# Tuning a minibinder against Emin_0136

The target is the nucleotide-binding protein Emin_0136 from Elusimicrobium minutum.

Target sequence: MADYSFDIVSKVDTNLIEESISVALKEITNRYDFKDSNSSMELNTKDNEIKLSSADDFKVKSLYDILLTRLSKRGISLKNFQPGKIESALGGTAKQSVKIQQGIPADKAKEIVRIIKDAKIKVNASIQGDQLRVTSKSKDDLQATMALLKGKDLGLDLQFTNYR

Starting binder sequence: QNLRGKEFLFEYKGIKVYADEDDVYLKVGDEVFQFLRRAFKRATEEDIEGYEKEFSHLLDKELFRAIKEALQ

The two are predicted to dock like this:
């Protein structure tokens, strides 16, 4: 019997993030609580980073809250977003970098392998760069692996793809 | 100043407080002032102080905390 397989990935759709930023910036121009704040949001797809700027620390926090609301309304998981500390900027303004985790980092990949081993499900889980491949002769064991991982809070949005 | 569909929460010193899914609205007479709902949910003590400092006539610490509790 041929082996069955699937991939475990953690992809963030940057086009949807750009759209959410555009809508958020349009909203900000009309809000009382952001009047005269000179707020900005910019996605750097090369660095997987959103740069936020506003008049002060709590407005930067609120700027990020608007973005999160827009992302959530589009069904985008917030698990892969990693806000950095808010820093002082030119003229007494504030800025913040929000890192976007693309793919599964090595420590999380190792944690996933350990979770599968500890559950004693008869599958082969291998780390392949920023994703994992799970193989088994048993479709039922692959389904059990997916259910197990869906029940864990790993701090990442896991997607199960490329079924064979 | 459209409060249609907003839930009335309470009144504080002549300020009527409404909310919807995304925002909190403070009505003073004919004027309505909009604030992010999530800002109340995630506020630290430093945030509350910052809001009071900027919006002191409208949003003192007591009102801020009352809104935060009401949104629970």
């Amino acid at each position: 019997m041929a082996d069955y397989s699937f991939d475990i990935v953690s992809k963030v759709d940057t086009n949807l993030i750009e759209e959410s930023i555009s809508v958020a910036l349009k909203e900000i121009t009309n809000r009382y609580d952001f009047k005269d704040s000179n707020s900005s949001m910019e996605l750097n797809t090369k660095d997987n980073e959103i740069k936020l700027s506003s008049a002060d620390d709590f407005k930067v926090k609120s700027l990020y809250d608007i973005l999160l609301t827009r992302l959530s309304k589009r069904g985008i998981s917030l698990k892969n977003f990693q806000p950095g500390k808010i820093e002082s900027a030119l003229g007494g303004t504030a800025k913040q970098s929000v890192k976007i985790q693309q793919g599964i980092p090595a420590d999380k990949a190792k944690e996933i392998v350990r979770i599968i081993k500890d559950a004693k499900i008869k599958v082969n889980a291998s780390i392949q760069g920023d994703q994992l491949r799970v193989t088994s002769k048993s479709k039922d064991d692959l389904q059990a692996t997916m259910a197990l991982l869906k029940g864990k809070d790993l701090g990442l949005d896991l997607q199960f793809t490329n079924y064979r | 100043q459209n409060l249609r569909g907003k839930e009335f929460l309470f009144e504080y010193k002549g300020i009527k407080v409404y909310a919807d899914e995304d925002d909190v609205y403070l009505k003073v007479g004919d004027e309505v002032f909009q604030f992010l709902r999530r800002a109340f949910k995630r506020a630290t003590e430093e945030d509350i102080e910052g809001y009071e400092k900027e919006f002191s006539h409208l949003l003192d610490k007591e009102l801020f905390r009352a809104i935060k509790e009401a949104l629970q």

All structures and binding changes described here are computational predictions, not experimental observations.

## The binder's strands and first helix

The D23Y variant probably binds far less strongly than the starting design, according to the model. Asp23, on the binder's third strand, forms a salt bridge with target Arg31 while sitting near the like charge of target Glu27. Tyrosine removes both charge effects and adds a large ring, and no reliable bound structure emerges. The ring may be too bulky for this polar spot. The starting design remains the template, meaning the best design so far and the one that receives the next mutation.

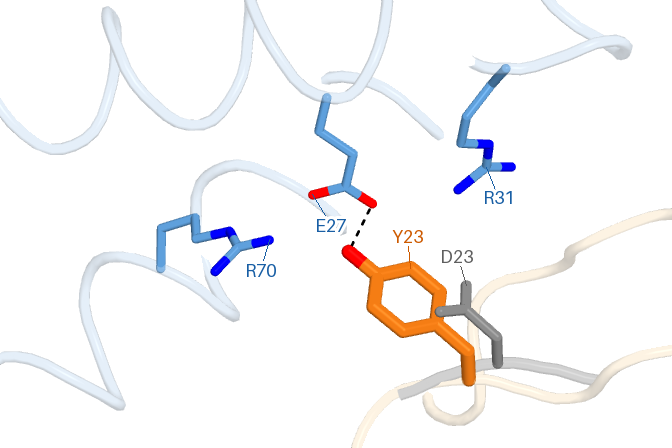
D23Y, with the old side chain in gray, the new one in orange, and target Glu27, Arg31 and Arg70 in blue. Only one of the repeated predictions is pictured each time, with dashes for its possible hydrogen bonds; only those that persist from model to model count as bonds in the text.

If R42M is made, the binder is predicted to bind the target better. Arg42, in the binder's first helix, makes a salt bridge with target Asp65. Methionine gives that up and lies against target Phe58, Lys61 and Asp65, which suggests that a flexible nonpolar chain suits this surface better than a charge does.

Elsewhere, binder Ala39 and Ala43 reach target Phe58, and binder Gln34 gains a backbone-to-backbone hydrogen bond with target Tyr32. Binder Arg38 and Asp47 lose their packing against target Leu68 and Lys61, respectively, and binder Tyr51 loses its hydrogen bond to target Ser62. This variant becomes the template.

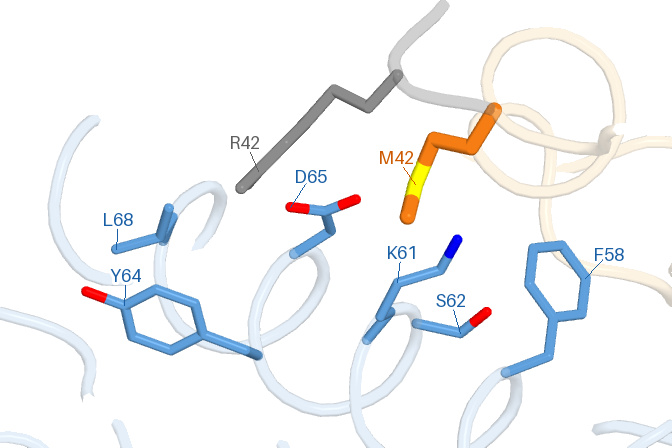
R42M among target residues including Phe58, Lys61, Ser62 and Asp65.

With L36E in place, the modelled binder appears to fall far short of the template. Leu36, on the binder's fourth strand, nestles among target Arg31, Phe34, Ser62 and Ile66, and its backbone hydrogen-bonds to target Asp33. The glutamate variant cannot be placed on the target with confidence. A likely reason is the cost of stripping water from a carboxylate to fit it beside nonpolar side chains.

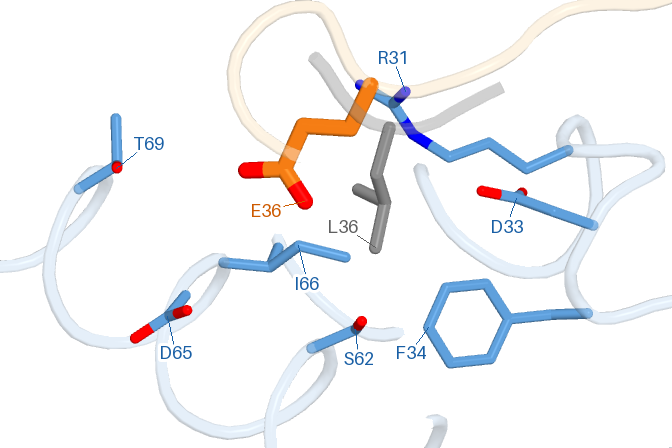
L36E with the surrounding target residues, including Arg31, Asp33, Phe34 and Ile66.

M42N is predicted to weaken binding to the target sharply. Binder Met42 stretches across target Phe58, Lys61 and Asp65, but with asparagine the model finds no convincing complex. A short polar amide presumably offers too little reach and hydrocarbon surface to cover an aromatic ring and the stem of a lysine.

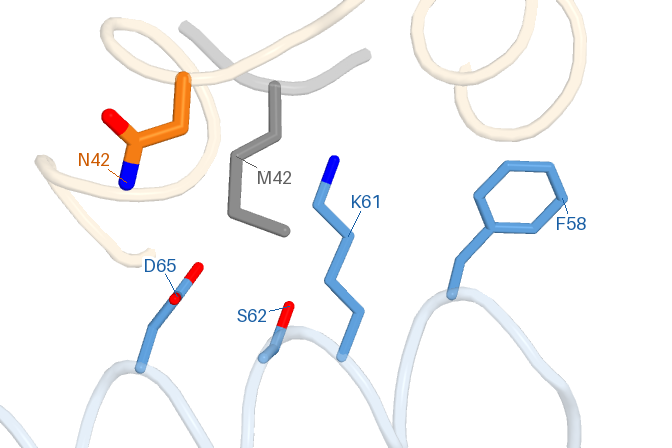
M42N beside target Phe58, Lys61, Ser62 and Asp65.

Per the model, Q34H probably leaves recognition of the target intact. Gln34, on the binder's fourth strand, hydrogen-bonds to target Tyr32 through main-chain atoms, and histidine keeps that bond while adding contact with target Arg31. Binder Arg38 also picks up target Ile66, while binder Leu36 leaves target Ser62. The backbone seems to do the main work here, which would explain why the side chain can change. The template keeps Gln34.

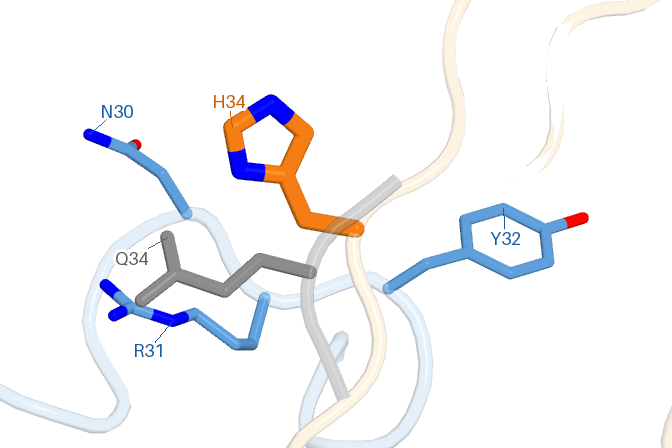
Q34H alongside target Asn30, Arg31 and Tyr32.

## The acidic turn and second helix

The D22W variant is expected to bind much less strongly. Asp22, in the loop just before the binder's third strand, pairs with target Lys73. Tryptophan cannot form that salt bridge, and the variant has no dependable bound arrangement to inspect. Forcing a large indole into a charged neighborhood may matter more than losing the bridge itself.

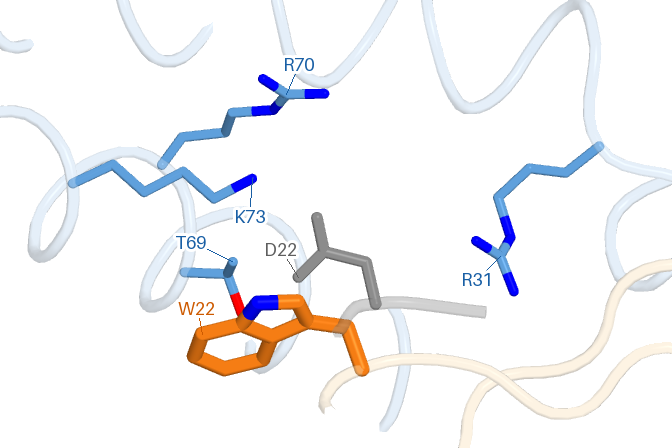
D22W near target Arg31, Thr69, Arg70 and Lys73.

If Y51N is made, the prediction is that the binder will bind far worse. Tyr51, in the binder's second helix, rests against target Phe58 and Asp33 and hydrogen-bonds to the latter. With asparagine, the binder's placement becomes uncertain. Asparagine can make hydrogen bonds but has little nonpolar surface, so lost packing against target Phe58 is a plausible cause.

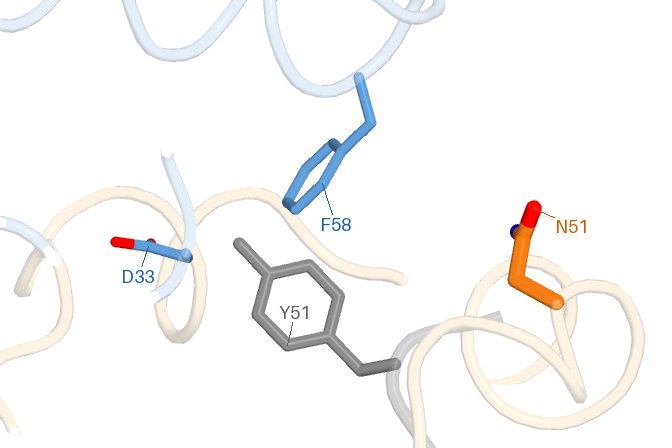
Y51N overlaid on the template's pose, with target Asp33 and Phe58.

With D23Q in place, the binder appears to match the template in predicted binding. The salt bridge from binder Asp23 to target Arg31 gives way to a hydrogen bond and packing with the same arginine. Binder Arg38 gains contact with target Ile66, while binder Asp22 loses its bridge to target Lys73 and binder Leu36 loses touch with target Ser62. Set beside D23Y, this suggests that the charge is optional if a slim polar side chain still engages the arginine. The template retains Asp23.

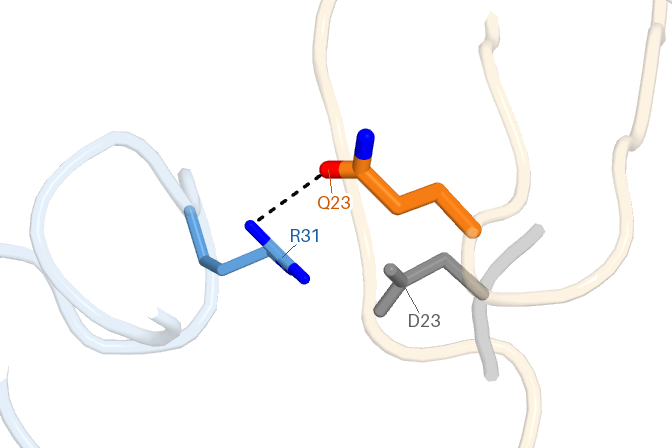
D23Q next to target Arg31.

## Facing the target helix around Asp65

L36Y greatly strengthens predicted binding to the target. Like binder Leu36, the tyrosine touches target Arg31 and Ile66 and makes the backbone hydrogen bond to target Asp33. It gives up target Phe34 and Ser62, but now lies against target Asp65 and hydrogen-bonds both to that residue and to the backbone of target Ile66. The likely advantage is a ring that preserves nonpolar packing, tipped by a neutral hydroxyl that finds partners. Glutamate offers polarity without that packing surface.

Nearby, binder Asp22 gains a salt bridge with target Arg70 and binder Gln34 meets target Asn30, while the bridge from binder Asp47 to target Lys61 disappears. This variant, carrying R42M and L36Y, becomes the template.

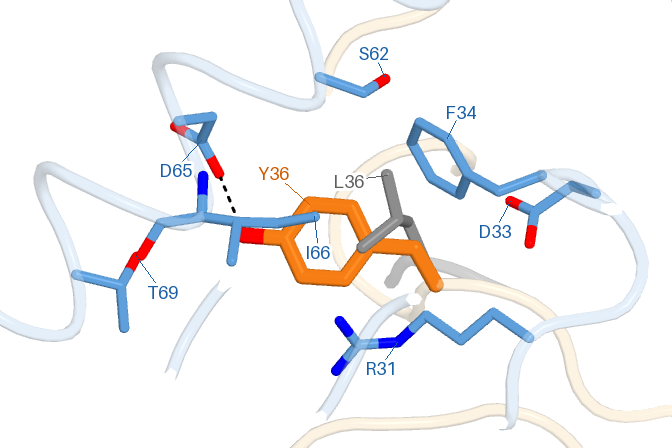
L36Y among target residues including Arg31, Asp33, Asp65 and Ile66.

Per the model, R38K probably makes little difference to recognition. Arg38, in the binder's first helix, leans on target Asp65 and forms a salt bridge with it. Lysine keeps the bridge, loses the packing and adds a hydrogen bond to target Thr69. Either positive side chain seems adequate, and Arg38 stays.

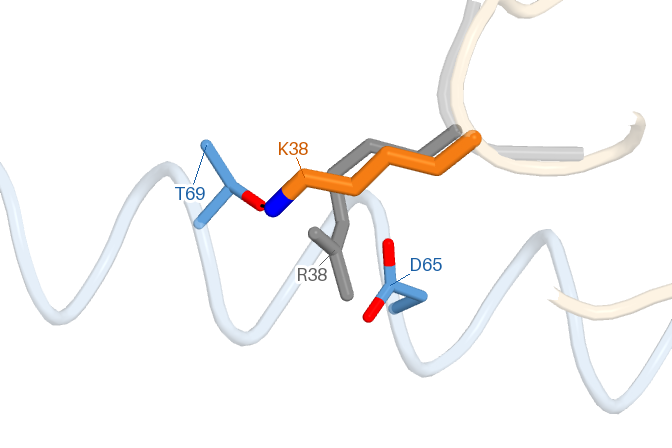
R38K with target Asp65 and Thr69.

## The binder's helices around target Phe58

The Y51I variant probably binds about as strongly as the template, going by the prediction. Isoleucine drops the hydrogen bond and packing that binder Tyr51 makes with target Asp33, but stays against target Phe58, even as binder Met42 loses contact with that ring. Compared with Y51N, this points to nonpolar bulk as the real requirement, although the two mutations are made on different templates. Tyr51 is retained.

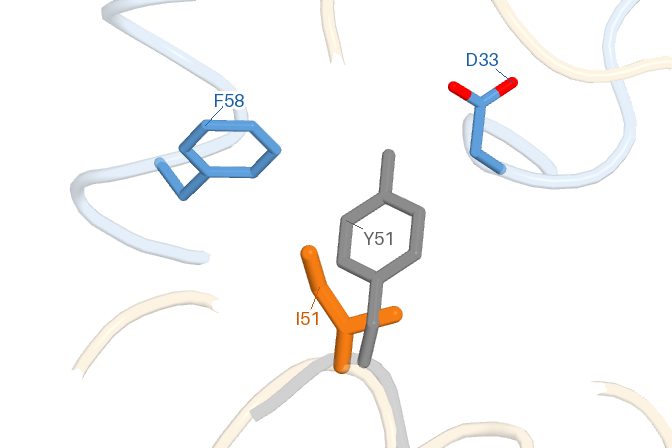
Y51I beside target Asp33 and Phe58.

If E54Q is made, the binder is expected to bind about equally well. Glu54, in the binder's second helix, forms a salt bridge with target Lys59 but also sits near the negative charge of target Asp56. Glutamine hydrogen-bonds to the same lysine, so the lost attraction and the relieved repulsion may roughly cancel. The template is unchanged.

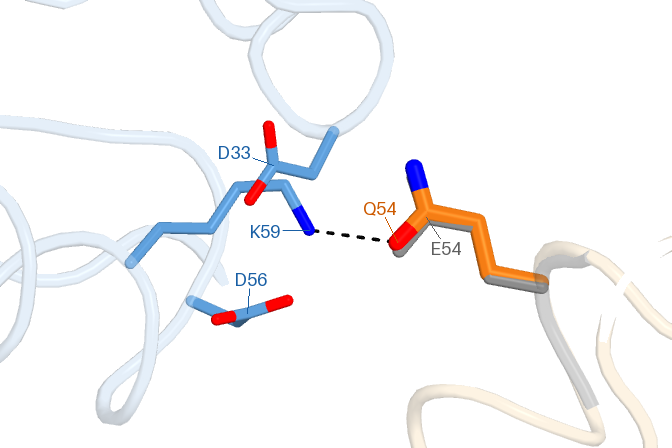
E54Q near target Asp33, Asp56 and Lys59.

With D47P in place, the binder appears to underperform the template in the model. Asp47, also in the binder's second helix, sits against target Phe58, whereas proline only grazes it. Binder Met42 also loses its backbone hydrogen bond to target Lys61. Proline restricts the backbone and lacks an amide hydrogen, so it may shift how the helices meet this patch.

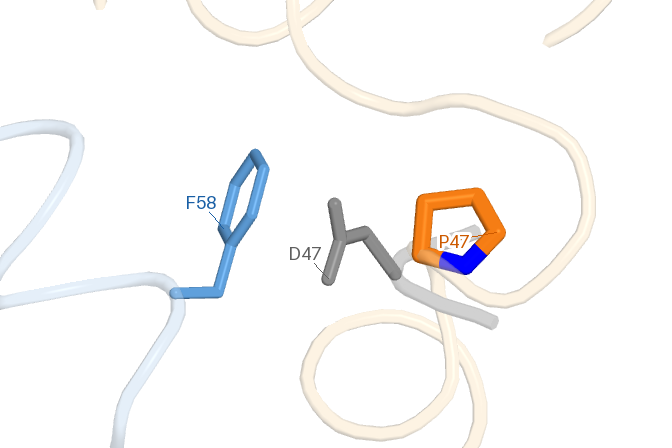
D47P next to target Phe58.

A39G leaves computed binding essentially unchanged. Ala39, in the binder's first helix, contacts target Phe58, while glycine makes only glancing contact with target Phe58 and Ser62. The methyl group apparently contributes little, perhaps because larger neighbors already cover the ring. The mutation is not carried forward.

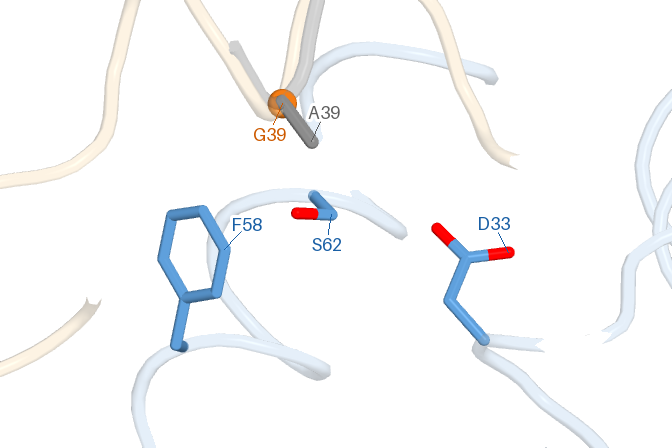
A39G with target Asp33, Phe58 and Ser62.

Per the model, M42R probably impairs recognition of the target. In this template, binder Met42 touches target Phe58, Lys61, Ser62 and Asp65 and has a backbone hydrogen bond to that lysine. Restoring arginine leaves only packing and a salt bridge with target Asp65. Binder Tyr36 gains contact with target Ser62, but binder Asp22 loses its bridges to target Arg70 and Lys73. Methionine is thus favored with either leucine or tyrosine at binder position 36, which supports the idea that broad packing is worth more here than a charge pair.

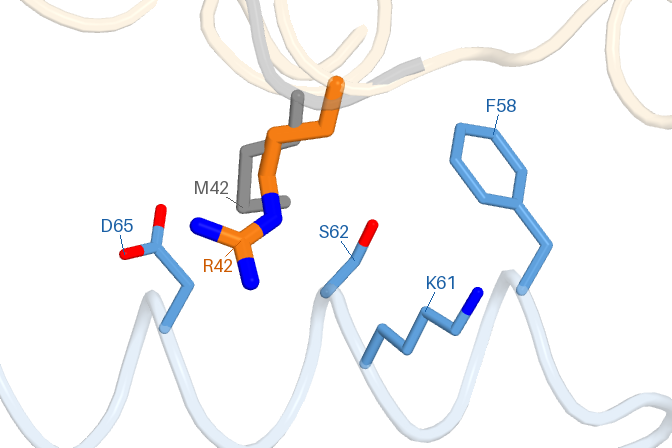
M42R among target Phe58, Lys61, Ser62 and Asp65.

## The acidic turn and fourth strand

The D22E variant is predicted to bind about as strongly as the template. Glutamate preserves the salt bridges that binder Asp22 makes with target Arg70 and Lys73, although it comes close to the like charge of target Glu27. The site seems able to absorb a slightly longer acid much more easily than a tryptophan. The template keeps Asp22.

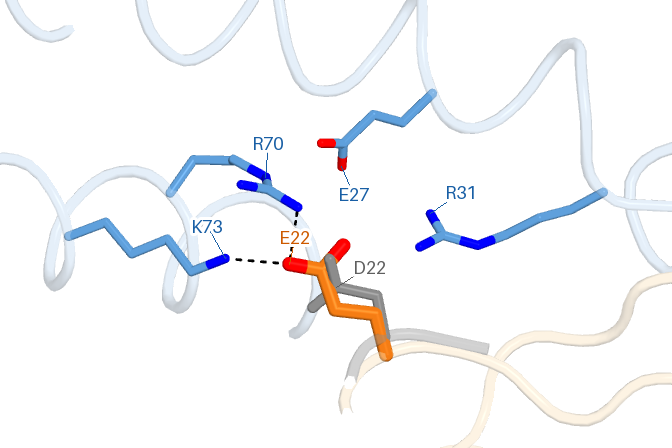
D22E near target Glu27, Arg31, Arg70 and Lys73.

If E21L is made, the model expects the binder to bind about equally well. Glu21, in the same binder loop, forms a salt bridge with target Lys73. Leucine finds no lasting contact with the target, and binder Asp22 loses its own bridge to that lysine. These charge pairs probably add little, as is common where water competes for the charges. Glu21 stays in the template.

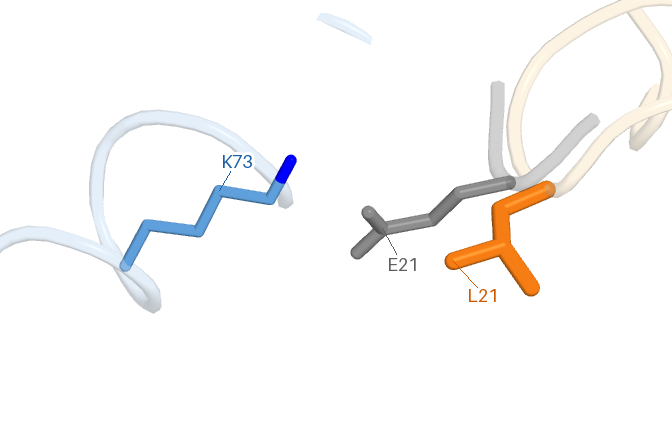
E21L with target Lys73.

With F35S in place, the binder appears to lag far behind the template in predicted binding. Phe35, on the binder's fourth strand, presses against target Tyr32 and Asp33, and the serine variant yields no trustworthy complex. Losing the ring probably removes important packing. It might also loosen the binder's own fold, and this variant cannot separate the two effects.

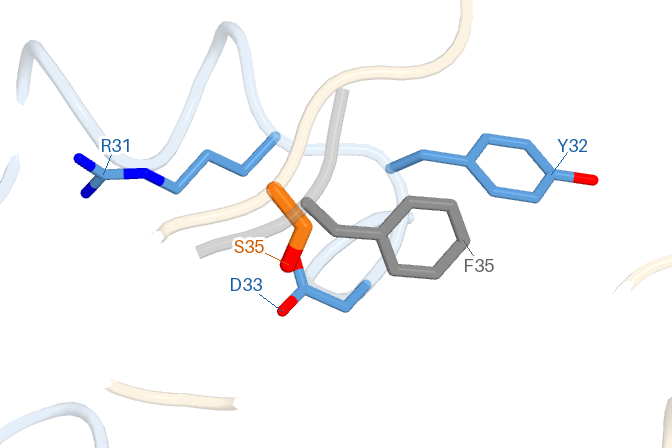
F35S overlaid on the template's pose, with target Arg31, Tyr32 and Asp33.

## The interface as a whole

The best design overall carries R42M and L36Y. It is predicted to bind far better than the starting design, and its interface is modelled with confidence.

Final binder sequence: QNLRGKEFLFEYKGIKVYADEDDVYLKVGDEVFQFYRRAFKMATEEDIEGYEKEFSHLLDKELFRAIKEALQ

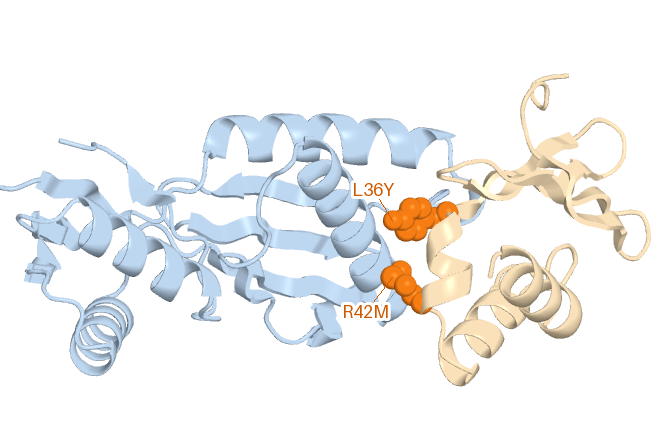
The final complex, with the target in pale blue, the binder in pale orange, and the side chains changed by L36Y and R42M as orange spheres.

The predictions favor a binder that lays its fourth strand along target Arg31, Tyr32 and Asp33, with backbone hydrogen bonds from binder positions 34 and 36. On that strand they favor a large nonpolar side chain such as phenylalanine at 35, and tyrosine at 36, where it can both pack and hydrogen-bond against target Asp65 and Ile66. Around target Phe58, they favor a long, flexible hydrophobe at binder position 42 and nonpolar bulk at 51, where tyrosine or isoleucine serves.

The polar contacts look more forgiving. The modelled binder accepts either acid at 22, aspartate or glutamine at 23, arginine or lysine at 38, and glutamate or glutamine at 54. It also tolerates E21L, Q34H and A39G, though each of these alternatives is tested only on its own.

The predictions argue against bulky aromatics at binder positions 22 and 23, a negative charge at 36, arginine at 42 and proline at 47. They also strongly disfavor small polar side chains at 35, 42 and 51, where this target appears to want nonpolar surface against its own.